Changing a minibinder against a Pseudomonadota nuclease

The target is a nuclease from Pseudomonadota, possibly one domain of it: MLAQGRVVGVSDGDTLTVLGSNKRNYKIRLQGIDAPETKQAHGQKCKEMLMTRAVNLTADVEAYKLDRYGRVVAKITVEGNDVALEQIKAGCGWHYSAYAKEQSANDQAAYAAAEKQARKSKRGLWRDKEPQAPWDFRKQQP

The starting minibinder: MTAEERRLAALGRAFRAKVARLRRENRLRDVETFVEFLFVGSQDPGDKRVYREVLEEVRALIAQ

Modelled complex:
């Protein structure tokens, strides 16, 4: 399901706001990535990197589903670049396998390879010896 | 019926099934937002017509 809109905000390293032509905002959750939470180590840096990649630019949105929180789960391409893939390459997220079955085989392979390479090269969050996964960070919240 | 007409009919059936499911879950506002996004952002005129029709149906259900 293909749509276009302008990126007007980023909430964290895997969640954006897209402005529709009707001047309404839509929350988009990037498919295939789980980024550090904003209060988590690396979270603010990864949020800022996503802002640099996407804010004030037109997004090509490939929507897959509506999640239980009312967000559109999608692949976002900006200027020909898959922004979630670029975040993973930079060490700004895990390839989040919980929705990997909904990704194309090519995207699953690309995201997995990008994470492996970011780990090997100690990019971004992978500079930490035992980086805390966001799903573990969320479990520690009250 | 052409391949395009079959594709659009299938798209309509898929979205109406989503509406029915989310109506049962009391989530009509969520599916309204989703279909609205697809309507305003789609670049395909056939898809836009389907999304517009579904959006009108969802809004009528909300108004009940």
């Amino acid at each position: 399901m293909l749509a276009q809109g302008r990126v007007v905000g980023v909430s964290d390293g895997d969640t954006l706001t897209v402005l529709g032509s009707n001047k309404r905002n839509y929350k988009i959750r990037l498919q295939g990535i789980d980024a550090p939470e904003t209060k988590q180590a690396h979270g603010q840096k990864c949020k800022e990197m996503l802002m640099t990649r996407a804010v004030n630019l037109t997004a090509d949105v490939e929507a897959y589903k509506l999640d239980r929180y009312g967000r559109v789960v999608a692949k976002i391409t900006v200027e020909g670049n898959d922004v979630a893939l670029e975040q993973i390459k930079a060490g700004c997220g895990w390839h989040y396998s919980a929705y990997a079955k909904e990704q194309s085989a090519n995207d699953q392979a690309a995201y997995a390879a990008a994470e492996k390479q970011a780990r090997k090269s100690k990019r971004g969050l992978w500079r930490d010896k035992e980086p805390q996964a966001p799903w573990d960070f969320r479990k520690q919240q009250p | 019926m052409t391949a395009e007409e079959r594709r659009l009919a299938a798209l309509g059936r898929a979205f109406r099934a989503k509406v029915a499911r989310l109506r049962r879950e009391n989530r009509l506002r969520d599916v309204e937002t989703f279909v609205e996004f697809l309507f305003v952002g789609s670049q395909d005129p056939g898809d836009k017509r389907v999304y517009r029709e579904v959006l009108e149906e969802v809004r009528a259900l909300i108004a009940q």

All structures and binding outcomes here are computed predictions, not measurements.

1. The binder changes F to R at position 34 and G to H at position 41, both in helix 2. F34 rests against target M1, K65, L66 and V72, while G41 makes a backbone hydrogen bond with target Q4. The variant and the starting design are predicted to bind about equally: true or false? False; the variant fares far worse, with no reliable placement on the target. A charge in a greasy patch or bulk beside a backbone contact could each be responsible.

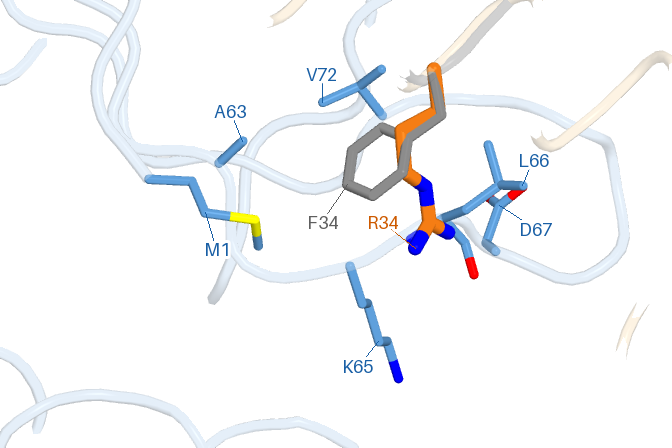
F to R at position 34, laid onto the earlier design's pose near target M1, L66 and V72, with the old side chain gray, the new one orange and target residues blue. Throughout, dashed lines are the polar contacts of just the one model drawn; the text goes by what most predictions agree on, which may be fewer bonds.

2. Helix 2 changes F to W at position 34, F to A at position 37 and L to I at position 38. F34 and L38 both touch target M1, and F37 lies against target A3, Y26, I28, V61 and V72. Is the binder predicted to become better or worse? Far worse, and its position on the target becomes uncertain. Alanine probably leaves a hydrophobic hollow unfilled, though the other changes may also contribute.

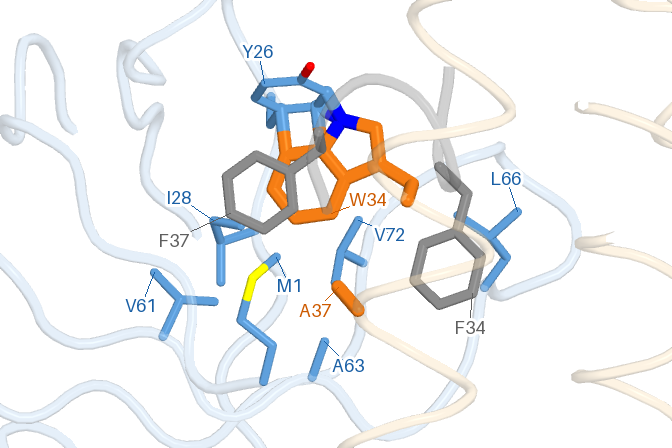
F to W at position 34 and F to A at position 37, near target M1, Y26, I28 and V72.

3. Helix 2 changes V to Y at position 40, where valine touches target N22 and its backbone hydrogen-bonds to target S21. True or false: the variant is predicted to bind less tightly than the starting design. False; it is modelled to bind more tightly and becomes the best design so far. Tyrosine keeps both contacts. Elsewhere, binder D30 reaches target L66, F34 reaches target A63, and binder R59 no longer sits near the like charge of target R24. A small shift in seating may explain the gain.

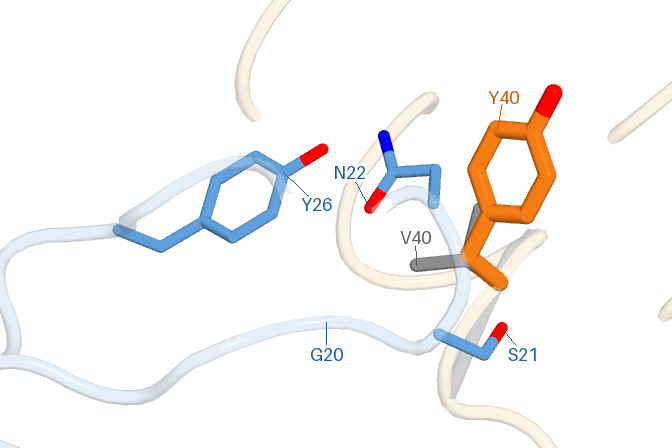
V to Y at position 40, beside target S21, N22 and Y26.

4. The binder changes F to V at position 34, whose ring now meets target M1, A63, K65, L66 and V72. How does the predicted favourability of binding respond? It falls sharply from that of the best design so far, and no dependable bound arrangement emerges. This change stands alone, so being hydrophobic is not enough here. Valine is probably too short to span the patch.

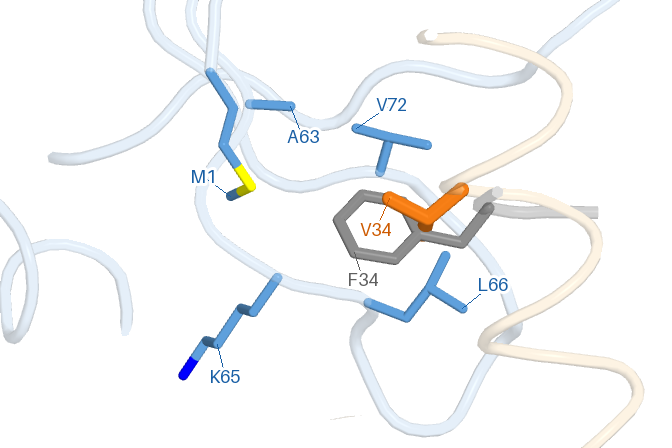
F to V at position 34, among target M1, A63, K65, L66 and V72.

5. Helix 1 changes G to A at position 12 and F to L at position 15. G12 has no lasting target contact, and F15 leans on target M1. Does predicted affinity improve? Yes, and both changes carry forward. L15 still meets target M1, while A12 stays clear. Binder K18 now touches target M1 and hydrogen-bonds to the backbone of target Y64, and E36 bonds to target N22, although D30 leaves target L66. Alanine may steady the helix and leucine may let it sit closer, but their effects cannot be separated.

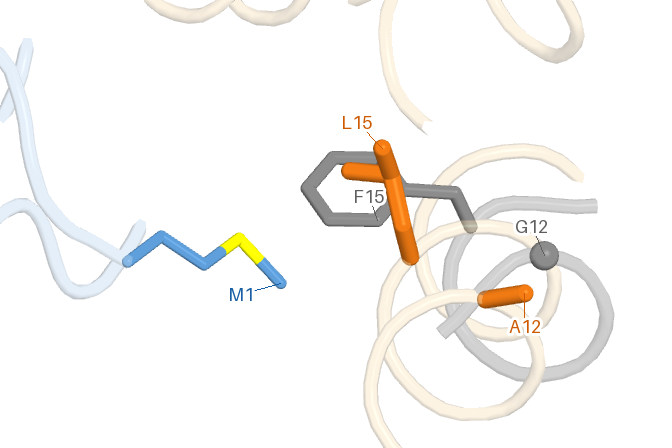
F to L at position 15 and G to A at position 12, with target M1.

6. Helix 2 changes F to Y at position 34 and G to Y at position 41. F34 covers the patch around target L66 and V72, and G41 bonds to the backbone of target Q4. The variant is expected to bind about as well as the best design so far: true or false? False; it does far worse, and the model cannot place it with confidence. A buried hydroxyl at 34 or crowding at 41 could be the cause.

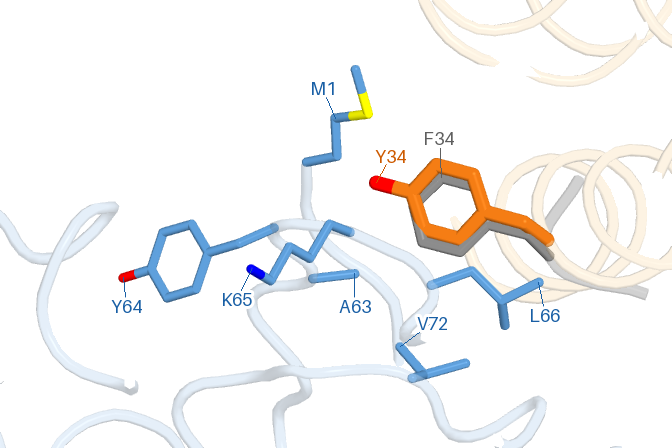
F to Y at position 34, near target M1, A63, L66 and V72.

7. The loop after helix 2 changes S to K at position 42, where serine only grazes target L2 and A3. Does this make a better or a worse binder in the prediction? A far worse one. Lysine just brushes target L2, and binder Q43 loses target Q4, though F37 gains target V18. A long, charged side chain may disturb how this loop lies along the target's first strand.

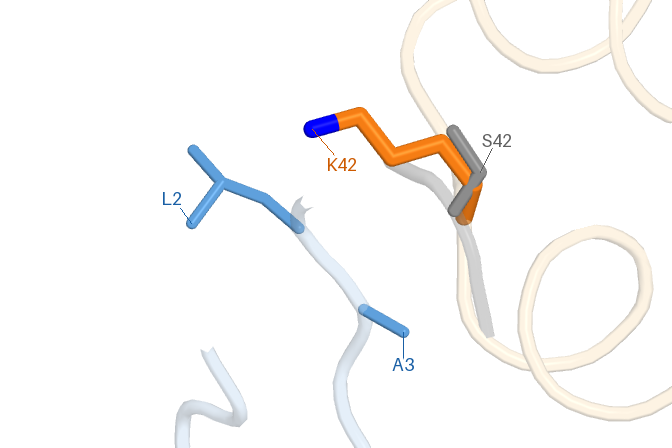
S to K at position 42, beside target L2 and A3.

8. The binder changes A to E at position 3, R to G at position 27 and E to D at position 36. Its A3, in helix 1, is off the interface, and loop residue R27 hydrogen-bonds to the backbone of target D67. E36, in helix 2, lies against target R24 and Y26, forming a salt bridge with R24 and hydrogen bonds with N22 and Y26. True or false: predicted binding is weaker than for the best design so far. True. D36 keeps the polar bonds but loses the snug packing, E3 and G27 make no lasting contact, and F34 leaves target M1. New contacts from binder K18, N26 and T33 do not compensate. The shorter acid or a floppier loop may be responsible.

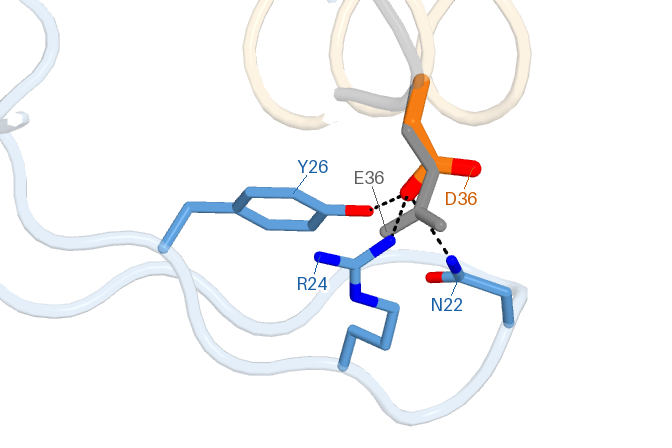
E to D at position 36, with target N22, R24 and Y26.

9. The loop after helix 1 changes N to H at position 26, where asparagine has no lasting target contact. What happens to the computed favourability of binding? It is essentially unaffected, and the change is not kept. Histidine also stays clear of the target, which probably explains the indifference.

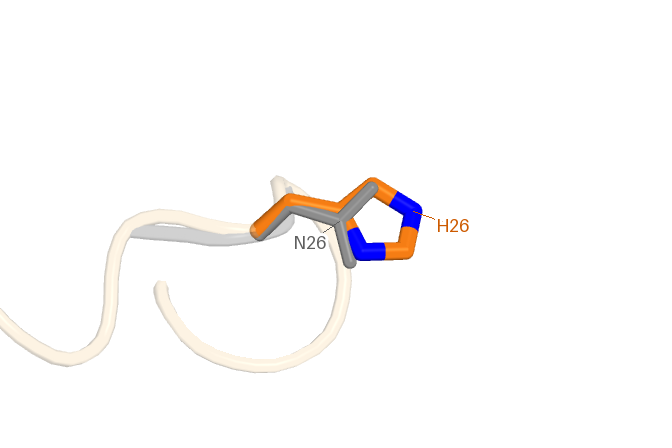
N to H at position 26, with no target residue close enough to be drawn.

10. Helix 1 changes L to W at position 15, where leucine touches target M1. Is affinity predicted to improve? No, it drops. Tryptophan still meets M1, but binder K18 loses target M1 and Y64, and F37 loses target V72. The large ring may wedge the helix outward, which would fit the earlier gain when leucine replaced phenylalanine.

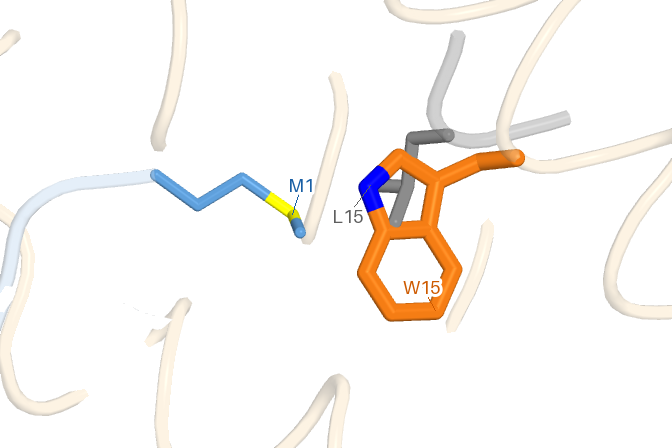
L to W at position 15, against target M1.

11. The loops change R to Q at position 27 and Q to T at position 43. R27 bonds to the backbone of target D67, and Q43 rests on target Q4. The variant and the best design so far are modelled to bind about equally: true or false? False; the variant fares far worse. Q27 loses the bond, while T43 still touches target Q4. These contacts alone do not establish why the drop is so large, or which change causes it.

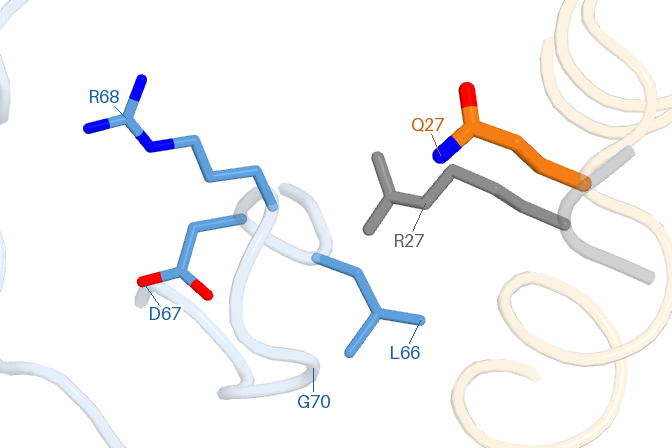
R to Q at position 27, near target L66, D67 and R68.

12. The binder changes R to E at position 27, reversing the charge of the residue that bonds to target D67. Is the predicted result a better or a worse binder? Neither; it stays comparable and is not kept. E27 has no lasting contact. Binder L22 gains target K65 and L66, and N26 gains target L66, while F34, E36 and F37 lose target M1, N22 and V72 respectively. The arginine's bond appears dispensable, which casts some suspicion on T43 in the previous variant.

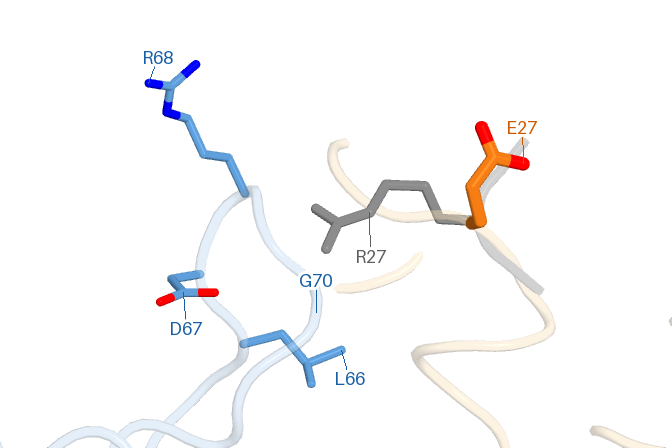
R to E at position 27, near target L66, D67 and R68.

13. The binder changes R to E at position 21, a helix 1 site off the interface, and Q to K at position 43, which touches target Q4. True or false: the variant is expected to bind less tightly than the best design so far. False; predicted binding is roughly equal, and neither change is kept. E21 stays clear and K43 still meets target Q4, perhaps because lysine, like glutamine, is long and flexible.

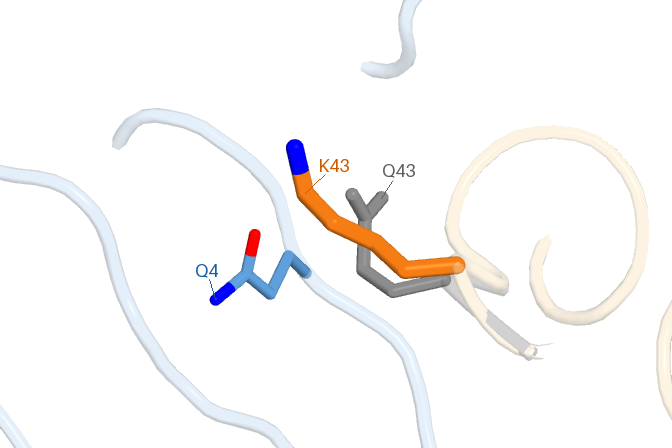
Q to K at position 43, beside target Q4.

14. The loops change N to H at position 26, S to A at position 42 and Q to K at position 43. N26 has no lasting contact, S42 skims target L2 and A3, and Q43 touches target Q4. How is the modelled favourability of binding affected? It goes up, and this becomes the best design so far. The new residues keep the same contacts, and F37 gains target V18. H26 and K43 appeared in neutral variants, so a small nonpolar residue at 42 plausibly helps, but it is not tested alone.

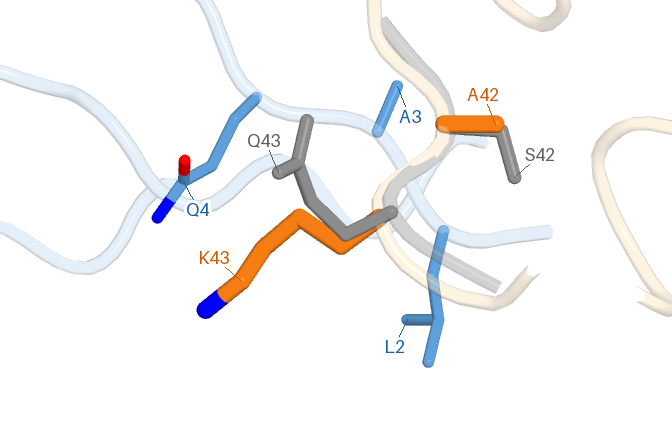
Q to K at position 43 and S to A at position 42, along target L2, A3 and Q4.

15. The binder changes R to P at position 27, where arginine bonds to the backbone of target D67. Does computed affinity improve? Yes, and proline carries forward. It makes no lasting contact itself, but binder K18, L22 and H26 settle against target Y64, K65 and L66 respectively. Meanwhile K18 and F34 leave target M1, and F37 leaves target V72. Glutamate caused a similar shift without a gain, so proline's stiffening of the loop may be what matters.

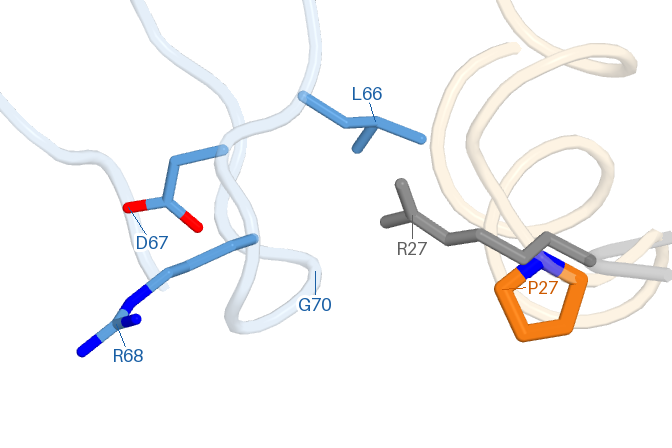
R to P at position 27, near target L66, D67 and R68.

16. Helix 1 changes K to V at position 18, where lysine lies against target Y64 and hydrogen-bonds to its backbone. The variant and the best design so far are predicted to bind about equally: true or false? True, and lysine stays. Valine only brushes target M1 and Y64, while F37 regains target V72. The lysine's bond may be worth little, or the restored packing may offset its loss.

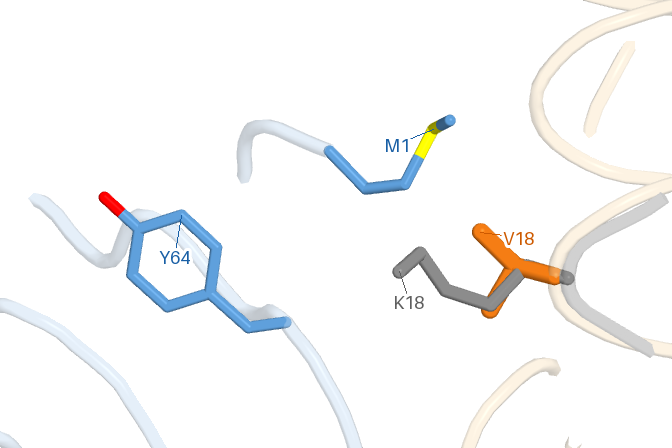
K to V at position 18, near target M1 and Y64.

17. The binder changes L to M at position 22, H to N at position 26 and Y to V at position 40. L22, in helix 1, touches target K65 and L66, H26 touches target L66 and D67, and Y40 contacts target S21 and N22. Is the binder expected to be better or worse? Neither; it stays comparable, and the changes are dropped. M22 keeps the same partners, and N26 touches target L66 and bonds to the backbone of target D67. V40 loses the backbone-to-backbone bond with target S21 but adds contact with target Y26. Tyrosine's earlier advantage may depend on context, or the other changes may mask its loss.

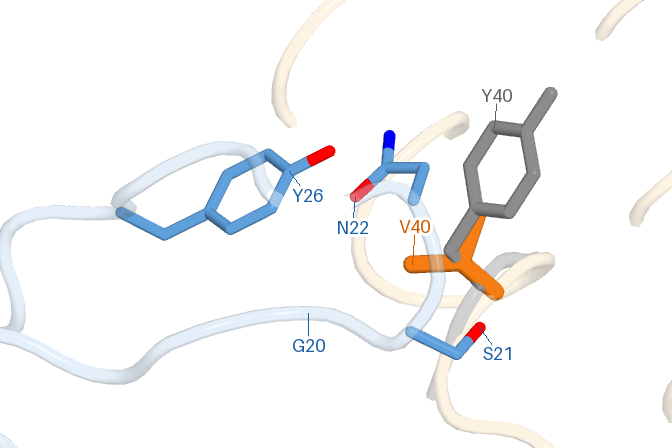
Y to V at position 40, beside target S21, N22 and Y26.

18. Helix 2 changes F to L at position 34 and F to R at position 37. F34 lies against target A63 through L66 and V72, and F37 against target A3, V18, Y26, I28 and V61. True or false: predicted binding is weaker than for the best design so far. True, by a wide margin, and no convincing complex is found. Arginine probably suits this hydrophobic hollow poorly, and leucine may cover too little of the neighbouring patch.

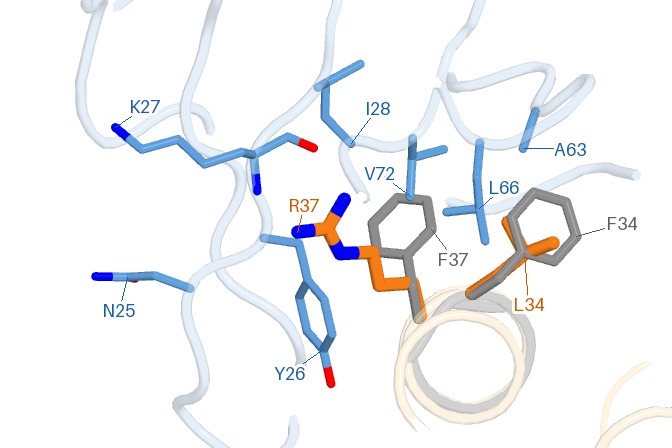
F to R at position 37 and F to L at position 34, laid onto the earlier design's pose near target Y26, I28, L66 and V72.

The best design overall is variant 15, which has a confidently modelled interface and is predicted to bind far better than the start. It carries A12, L15, H26, P27, Y40, A42 and K43: MTAEERRLAALARALRAKVARLRREHPLRDVETFVEFLFYGAKDPGDKRVYREVLEEVRALIAQ

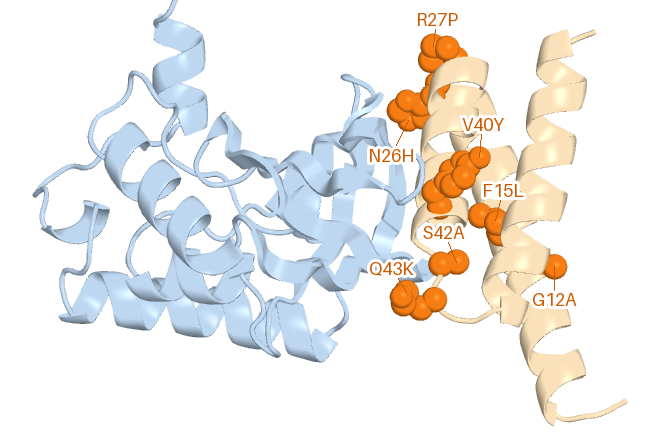
The final complex, with the target pale blue, the binder pale orange and side chains that differ from the start as orange spheres.

The predictions favor a hydrophobic centre on helix 2, with binder F34 against target A63 through L66 and V72, and F37 against target A3, V18, Y26, I28 and V61. Every variant replacing F34 fares far worse, although only valine is tested alone. Binder E36 pairs with target R24 and Y26, and the backbones of Y40 and G41 bond to target S21 and Q4. Keeping F37, E36 and G41 is prudent, though they are only ever changed alongside other residues.

Around that centre, the predictions favor leucine at binder position 15 against target M1, a small residue at 42, and proline at 27 in the loop near target L66 and D67. Tyrosine at 40 helps in at least one setting, while positions 18, 21, 22 and 26 appear tolerant. They argue against tryptophan at 15, lysine at 42 and giving up either central phenylalanine.